Designing a minibinder against Cytochrome C

The target is Cytochrome C from Gammaproteobacteria.

Target sequence: MPYKSKILWIFCSLHWTAVSGSAENNGEQLFLENCAECHQVDGKGIPNIYPALAGNELVQASGEDVALVLIIGRGEMPSFDGAISSEEMASIINYVRNSFGNKGESITGKSIESLQ

Starting binder sequence: LEEEMARLVGLSPEQAAKVRRLLEIRERLRRRVAATGSPRAAALVEDLERYIVRRYGRFRRENQ

Structure prediction before any mutation:
Amino acid sequence: MPYKSKILWIFCSLHWTAVSGSAENNGEQLFLENCAECHQVDGKGIPNIYPALAGNELVQASGEDVALVLIIGRGEMPSFDGAISSEEMASIINYVRNSFGNKGESITGKSIESLQ
Amino acid sequence: LEEEMARLVGLSPEQAAKVRRLLEIRERLRRRVAATGSPRAAALVEDLERYIVRRYGRFRRENQ
Repeated sequence: MPYKSKILWIFCSLHWTAVSGSAENNGEQLFLENCAECHQVDGKGIPNIYPALAGNELVQASGEDVALVLIIGRGEMPSFDGAISSEEMASIINYVRNSFGNKGESITGKSIESLQ
Repeated sequence: LEEEMARLVGLSPEQAAKVRRLLEIRERLRRRVAATGSPRAAALVEDLERYIVRRYGRFRRENQ
């Protein structure tokens, strides 16, 4: 058994029991799996290589705009159309639009499906 | 808008509804570009126009 920390044990326990599998939790996981390699865990991207999502005016303006970027793809960013479901796209978009200092209204998988 | 839809022949009612939605979004993005000069919005307009033609432009053979 490595180091035990009262703080580490408490946070790990509380985090595990607090995770309910909500759509917001799925969005964070899907972001980490599909997006964070390029955009980074903190959404800051890599200057001149991968754009930031934090403070991104397109991200802040409309969930439909972000959905179109995912559907169409853009240069080095592949299209996710057919790779993840419209519900998974919605989860990612809602996470991104409400993380990294961004705020935005939720979008639904049905809205995204209507664009595909 | 309606003129651009007239060029896209052979659309089902569902496809036409989707194209109408995409063109409405394009017009909103064009207005944002005019108002703010957003390069990200301008780039999306271009990508969206190409996507619509690629996905729904079915009858180019008549012009060959």

Nothing here has been assayed, so every structure and every effect on binding is a model's prediction.

Round 1. What does R40Q, early in the binder's helix 3, do to the starting design?

Result: The substitution is predicted to be tolerated. The arginine lies against target N56, E57 and L58, while the shorter, neutral glutamine keeps only L58. Arginine's reach and charge therefore seem dispensable here. The starting design remains the parent sequence, the best so far, on which the next round builds.

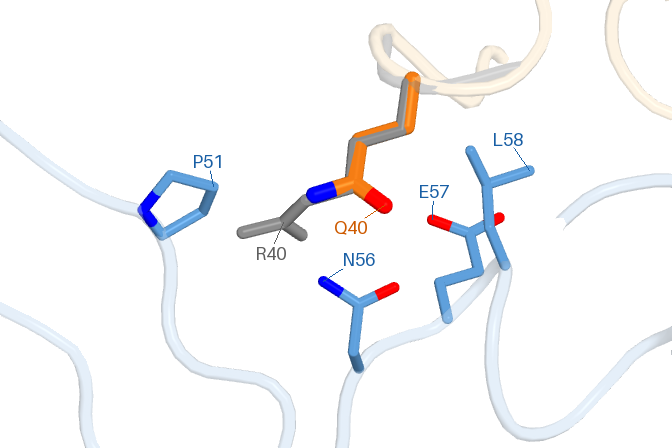
R40Q beside target P51, N56, E57 and L58, with the old side chain gray, the new one orange and the target's residues blue. Throughout, dashed lines are the polar contacts of just the one model drawn; the discussion ignores those that don't recur across predictions.

Round 2. How does the binder fare with A43E + L44T, both in helix 3?

Result: Predicted affinity is far lower. In the parent sequence, the backbone of A43 hydrogen-bonds to target R74, and L44 nestles among target L58, D65 and V69. The variant cannot be placed reliably, so its contacts are unknown. Either substitution could be responsible, and neither is kept.

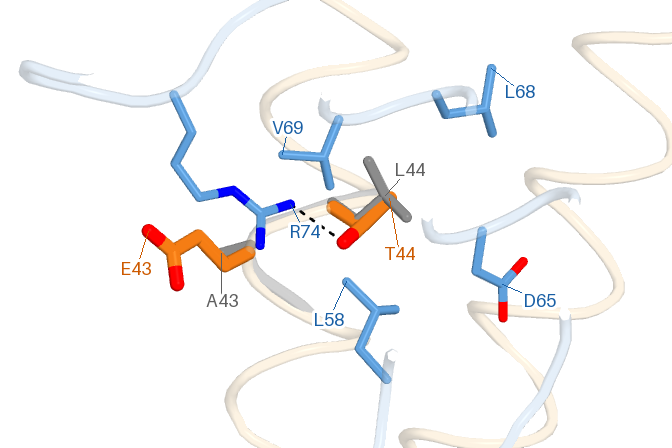
A43E + L44T with target L58, D65, L68, V69 and R74.

Round 3. What happens with L44T alone?

Result: The design ranks lower, and the parent sequence stands. Threonine hydrogen-bonds to target R74 but gives up leucine's contacts with target L58, D65 and V69. Binder D47 gains target I72 as binder L48 loses it, and binder K18 and R21 each lose a hydrogen bond. A small polar side chain probably cannot replace leucine's nonpolar bulk here.

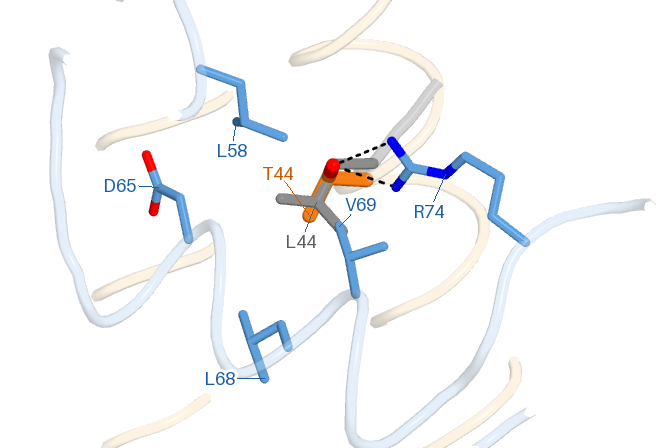
L44T with target L58, D65, L68, V69 and R74.

Round 4. Does L48I, one turn further along helix 3, make a difference?

Result: Predicted affinity is about the same, so the substitution is not kept. Leucine touches target L68 and I72, and isoleucine only L68. Binder L22 and D47 pick up contacts with those two target residues respectively, perhaps compensating, while binder R21 loses its hydrogen bond to target S114.

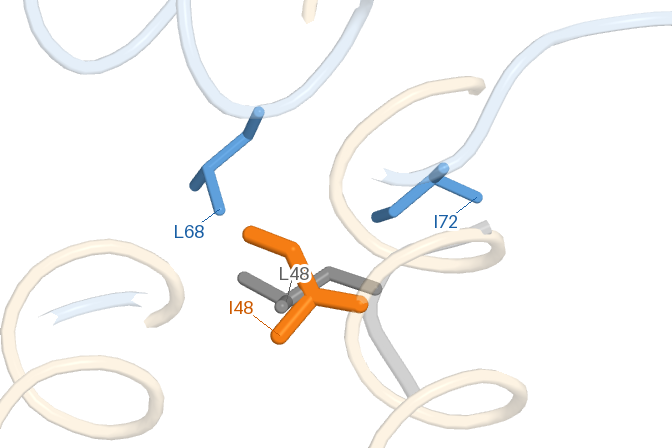
L48I with target L68 and I72.

Round 5. What comes of P39A + D47E, at the start and middle of helix 3?

Result: The pair ranks level with the parent sequence and is left behind. P39 has no lasting target contact, and alanine merely grazes target E57. Glutamate at 47 preserves aspartate's salt bridge to target R74 and also leans against that arginine. Either acid appears able to supply the complementary charge.

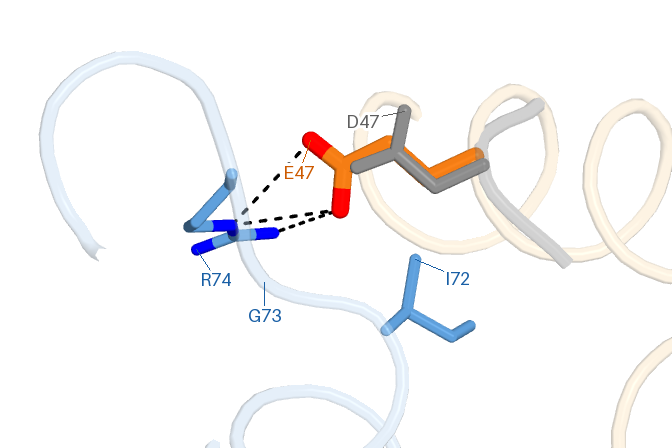
D47E with target I72, G73 and R74.

Round 6. How does L22Q + I25T, in the binder's helix 2, compare?

Result: The pair is predicted to be damaging and is dropped. Glutamine only brushes target L115 and Q116, where leucine sat against L115. Threonine retains target L68 but loses isoleucine's contacts with target E64 and L115. Binder R21 also loses E64 and L115, and binder K18 its hydrogen bond to target Q116, although binder Y51 gains one to target D81. Polar side chains likely suit the target's two leucines poorly, but the blame cannot be divided.

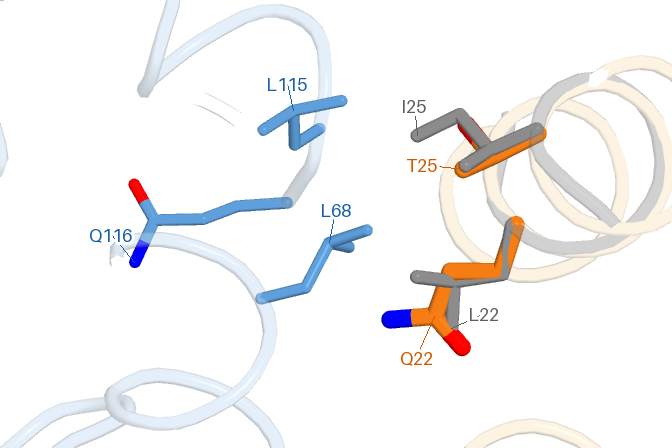
L22Q + I25T with target L68, L115 and Q116, the old binder laid onto the new pose.

Round 7. What follows from R21Y + R40N, in helices 2 and 3?

Result: Predicted affinity hardly moves, and the parent sequence stays. R21 makes a salt bridge to target E64, hydrogen-bonds to target S114 and touches target L115. Tyrosine still reaches all three, now hydrogen-bonding to E64. Asparagine at 40 keeps only target L58, and binder I25, L44 and L48 each shed a nonpolar contact. Neither arginine's charge looks essential.

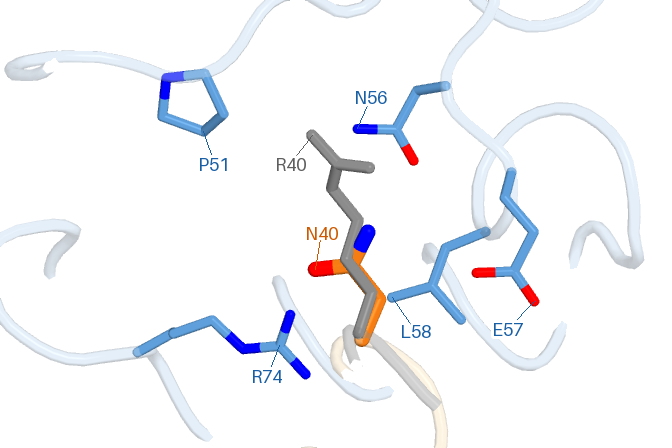
R40N with target P51, N56, E57, L58 and R74.

Round 8. What is the effect of A41K in helix 3?

Result: The design ranks far lower and is discarded. Alanine makes only glancing contact with target E57 and L58. No dependable pose emerges with lysine, so any explanation is tentative. The long, charged side chain may lack room, despite the acidic residue nearby.

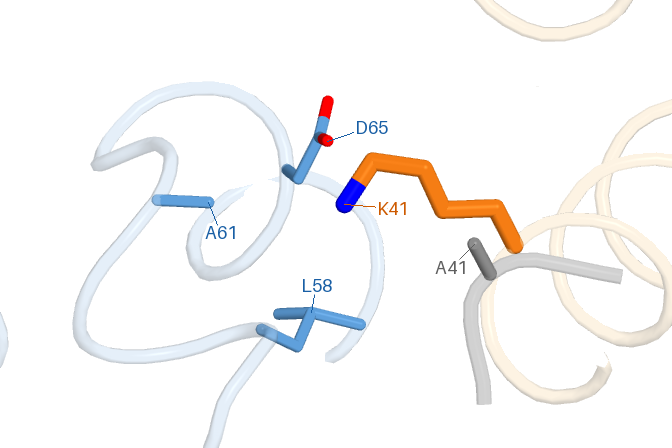
A41K with target L58, A61 and D65.

Round 9. How does A43G, which removes a methyl group from helix 3, turn out?

Result: It is predicted to be tolerated, without displacing the parent sequence. The backbone hydrogen bond to target R74 fades to a faint contact, and binder R21 loses its bond to target S114. Neither bond seems to count for much.

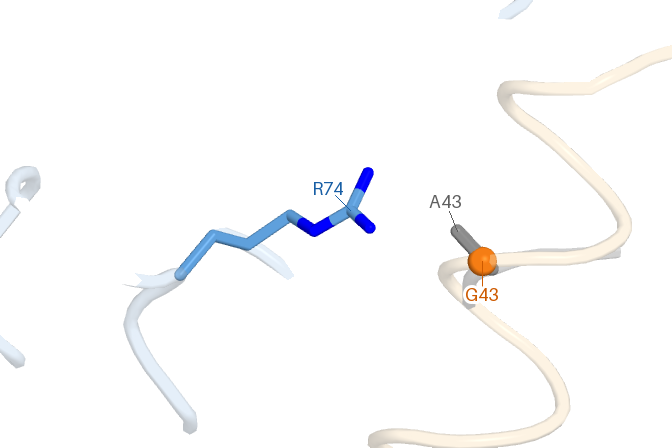
A43G beside target R74.

Round 10. What about Y56W, late in helix 3?

Result: Predicted affinity is higher, and this variant becomes the parent sequence. Neither aromatic residue holds a steady contact with the target. Elsewhere, binder D47 gains target I72, and binder Y51 hydrogen-bonds to the backbone of target L115. Binder K18 loses its bond to target Q116, and binder R21 loses target S114 and L115. The larger ring may act indirectly, but these contacts do not clearly explain the gain.

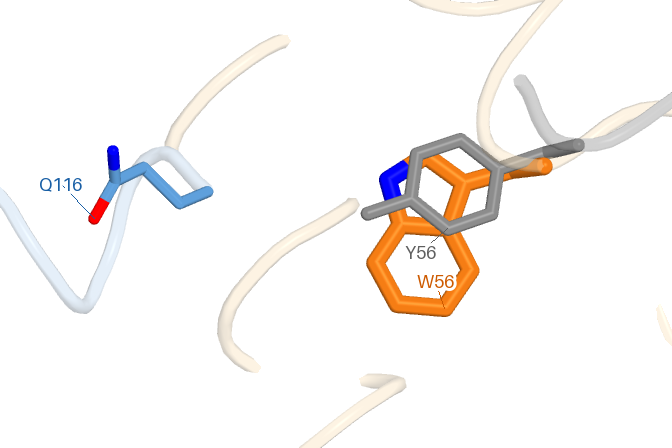
Y56W with target Q116.

Round 11. How does L44T behave now that the binder carries W56?

Result: It is predicted to be severely damaging and is not kept. Threonine again trades leucine's contacts with target L58, D65 and V69 for a hydrogen bond to target R74, and binder R40 loses target L58 too. The same exchange has now cost predicted affinity in two backgrounds, suggesting that this site needs hydrophobic bulk.

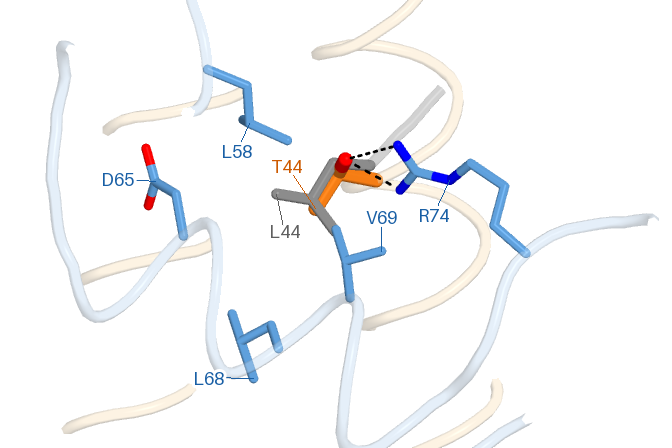
L44T with target L58, D65, L68, V69 and R74.

Round 12. Does adding a hydroxyl to helix 3 through A43S matter?

Result: The ranking is essentially unchanged, as is the parent sequence. Alanine now only skims target R74, and serine does likewise, while binder D47 loses target I72. Small residues appear interchangeable at 43.

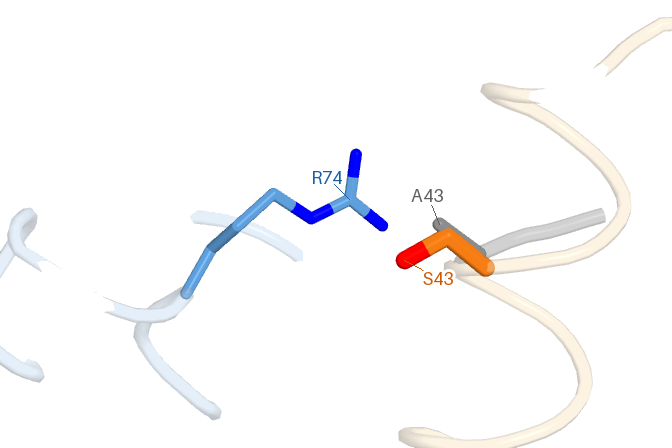
A43S beside target R74.

Round 13. What does R55M, next to the tryptophan in helix 3, bring?

Result: The substitution is predicted to be advantageous and joins W56 in the parent sequence. Arginine hydrogen-bonds to the backbone of target Q116, whereas methionine rests against that residue. Binder R58 takes over the hydrogen bond, and binder I25 loses target L115. The benefit may come from adding a flexible nonpolar contact while a neighbor preserves the polar one.

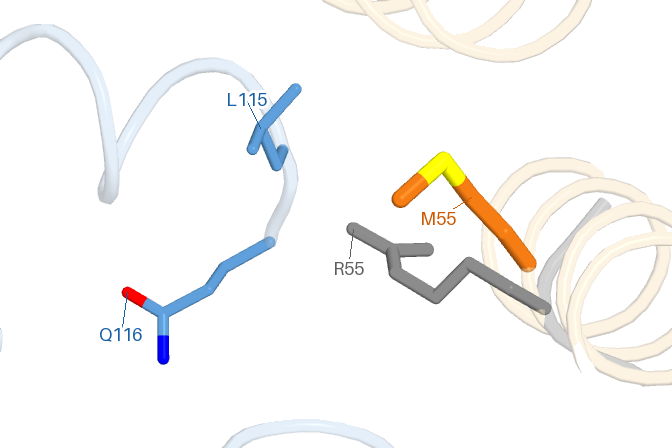
R55M with target L115 and Q116.

Round 14. Where does L8V + R40Q, in helices 1 and 3, leave the design?

Result: Predicted affinity is much lower, so neither is carried forward. Position 8 has no stable target contact with either residue, and position 40 switches from target N56 to L58. Binder R28 gains a salt bridge to target E64, but binder K18, I25 and L44 lose target S114, E64 and L58 respectively. Since R40Q was tolerated earlier, L8V may be disturbing the binder's own fold, though this round does not isolate it.

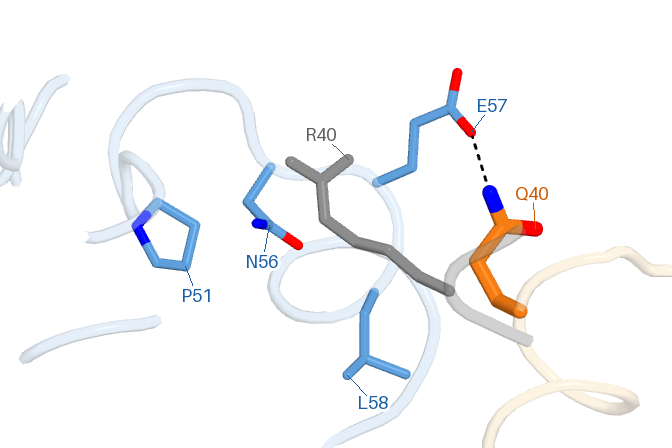
R40Q with target P51, N56, E57 and L58.

Round 15. How does R40Q + A43E, both in helix 3, rank?

Result: It ranks far lower, and the parent sequence is retained. Glutamine leaves target N56 and just brushes target E57. Glutamate presses against target R74 in a salt bridge, where alanine made little contact, and the binder shifts position. Binder I25, L48 and Y51 gain contacts, but binder K18, R21 and L22 lose target S114, E64 and L115 respectively. The new bridge may draw the binder out of place, although A43E is never tested alone.

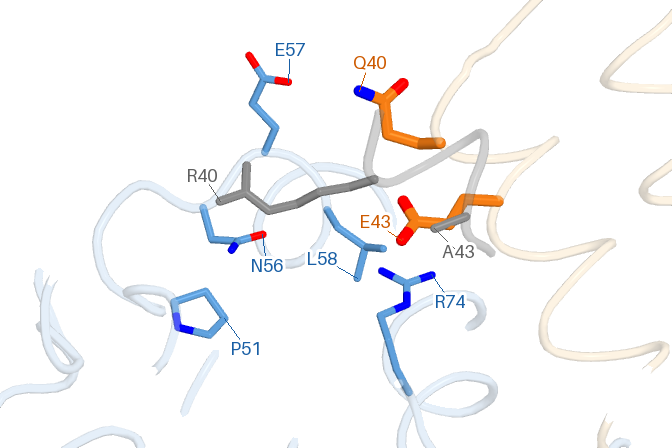
R40Q + A43E with target P51, N56, E57, L58 and R74.

Round 16. What changes with V19I in helix 2?

Result: It is predicted to be tolerated, with no gain, and is not adopted. Neither side chain engages the target consistently, so the extra carbon probably has little bearing on the interface.

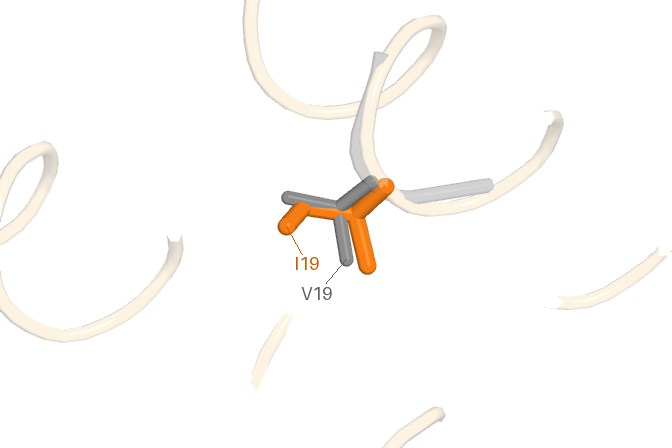
V19I, with no target residue close enough to be drawn.

Round 17. What does L29N + R40Q, in helices 2 and 3, do?

Result: The pair ranks higher and enters the parent sequence. Leucine only grazes target D65, whereas asparagine hydrogen-bonds to it. Glutamine at 40 exchanges arginine's contact with target N56 for light touches on target N56, L58 and R74. Binder R21 gains target L115, binder L22 gains target L68, and binder R28 hydrogen-bonds to target S62, while binder L44 loses target L58. An amide plausibly suits the acidic D65 better than leucine does, but the credit belongs to the pair.

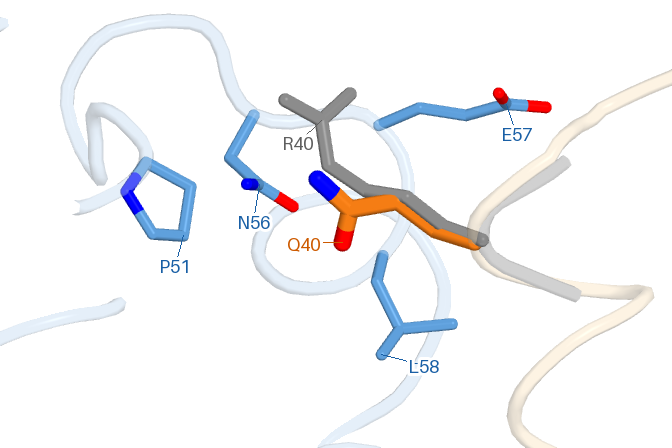
R40Q with target P51, N56, E57 and L58.

The best design overall carries L29N + R40Q + R55M + Y56W. It ranks far higher than the starting design, and its interface is predicted with confidence.

Final binder sequence: LEEEMARLVGLSPEQAAKVRRLLEIRERNRRRVAATGSPQAAALVEDLERYIVRMWGRFRRENQ

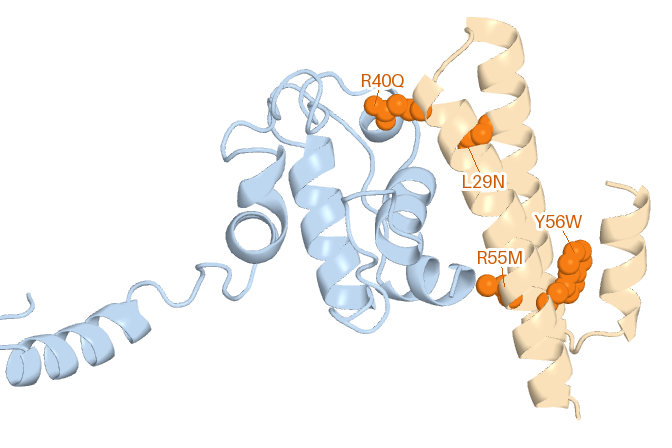
The whole final complex, with the target pale blue, the binder pale orange and the side chains that differ from the start as orange spheres.

What does this target want from a binder? The predictions favor hydrophobic side chains at binder positions 22, 25 and 48, with Y51, covering target L68, I71, I72 and L115, and they favor leucine over threonine at 44. Around that patch, the best design offers complementary polar groups. Binder R21, R28, N29 and R32 meet the acidic target E64 and D65, binder S38 hydrogen-bonds to target E57, and an acid at 47 pairs with target R74. Near target Q116, the predictions favor methionine at 55, flanked by binder K18 and R58, and tryptophan at 56, whose role appears indirect. Position 40 seems permissive, while 41 and 43 look safest kept small.

The predictions argue against threonine at 44, lysine at 41 and polar residues at 22 and 25 together. Glutamate at 43 and valine at 8 also call for caution, though each appears only in combinations. A new hydrogen bond or salt bridge can come with lower predicted affinity when other contacts are given up along the way.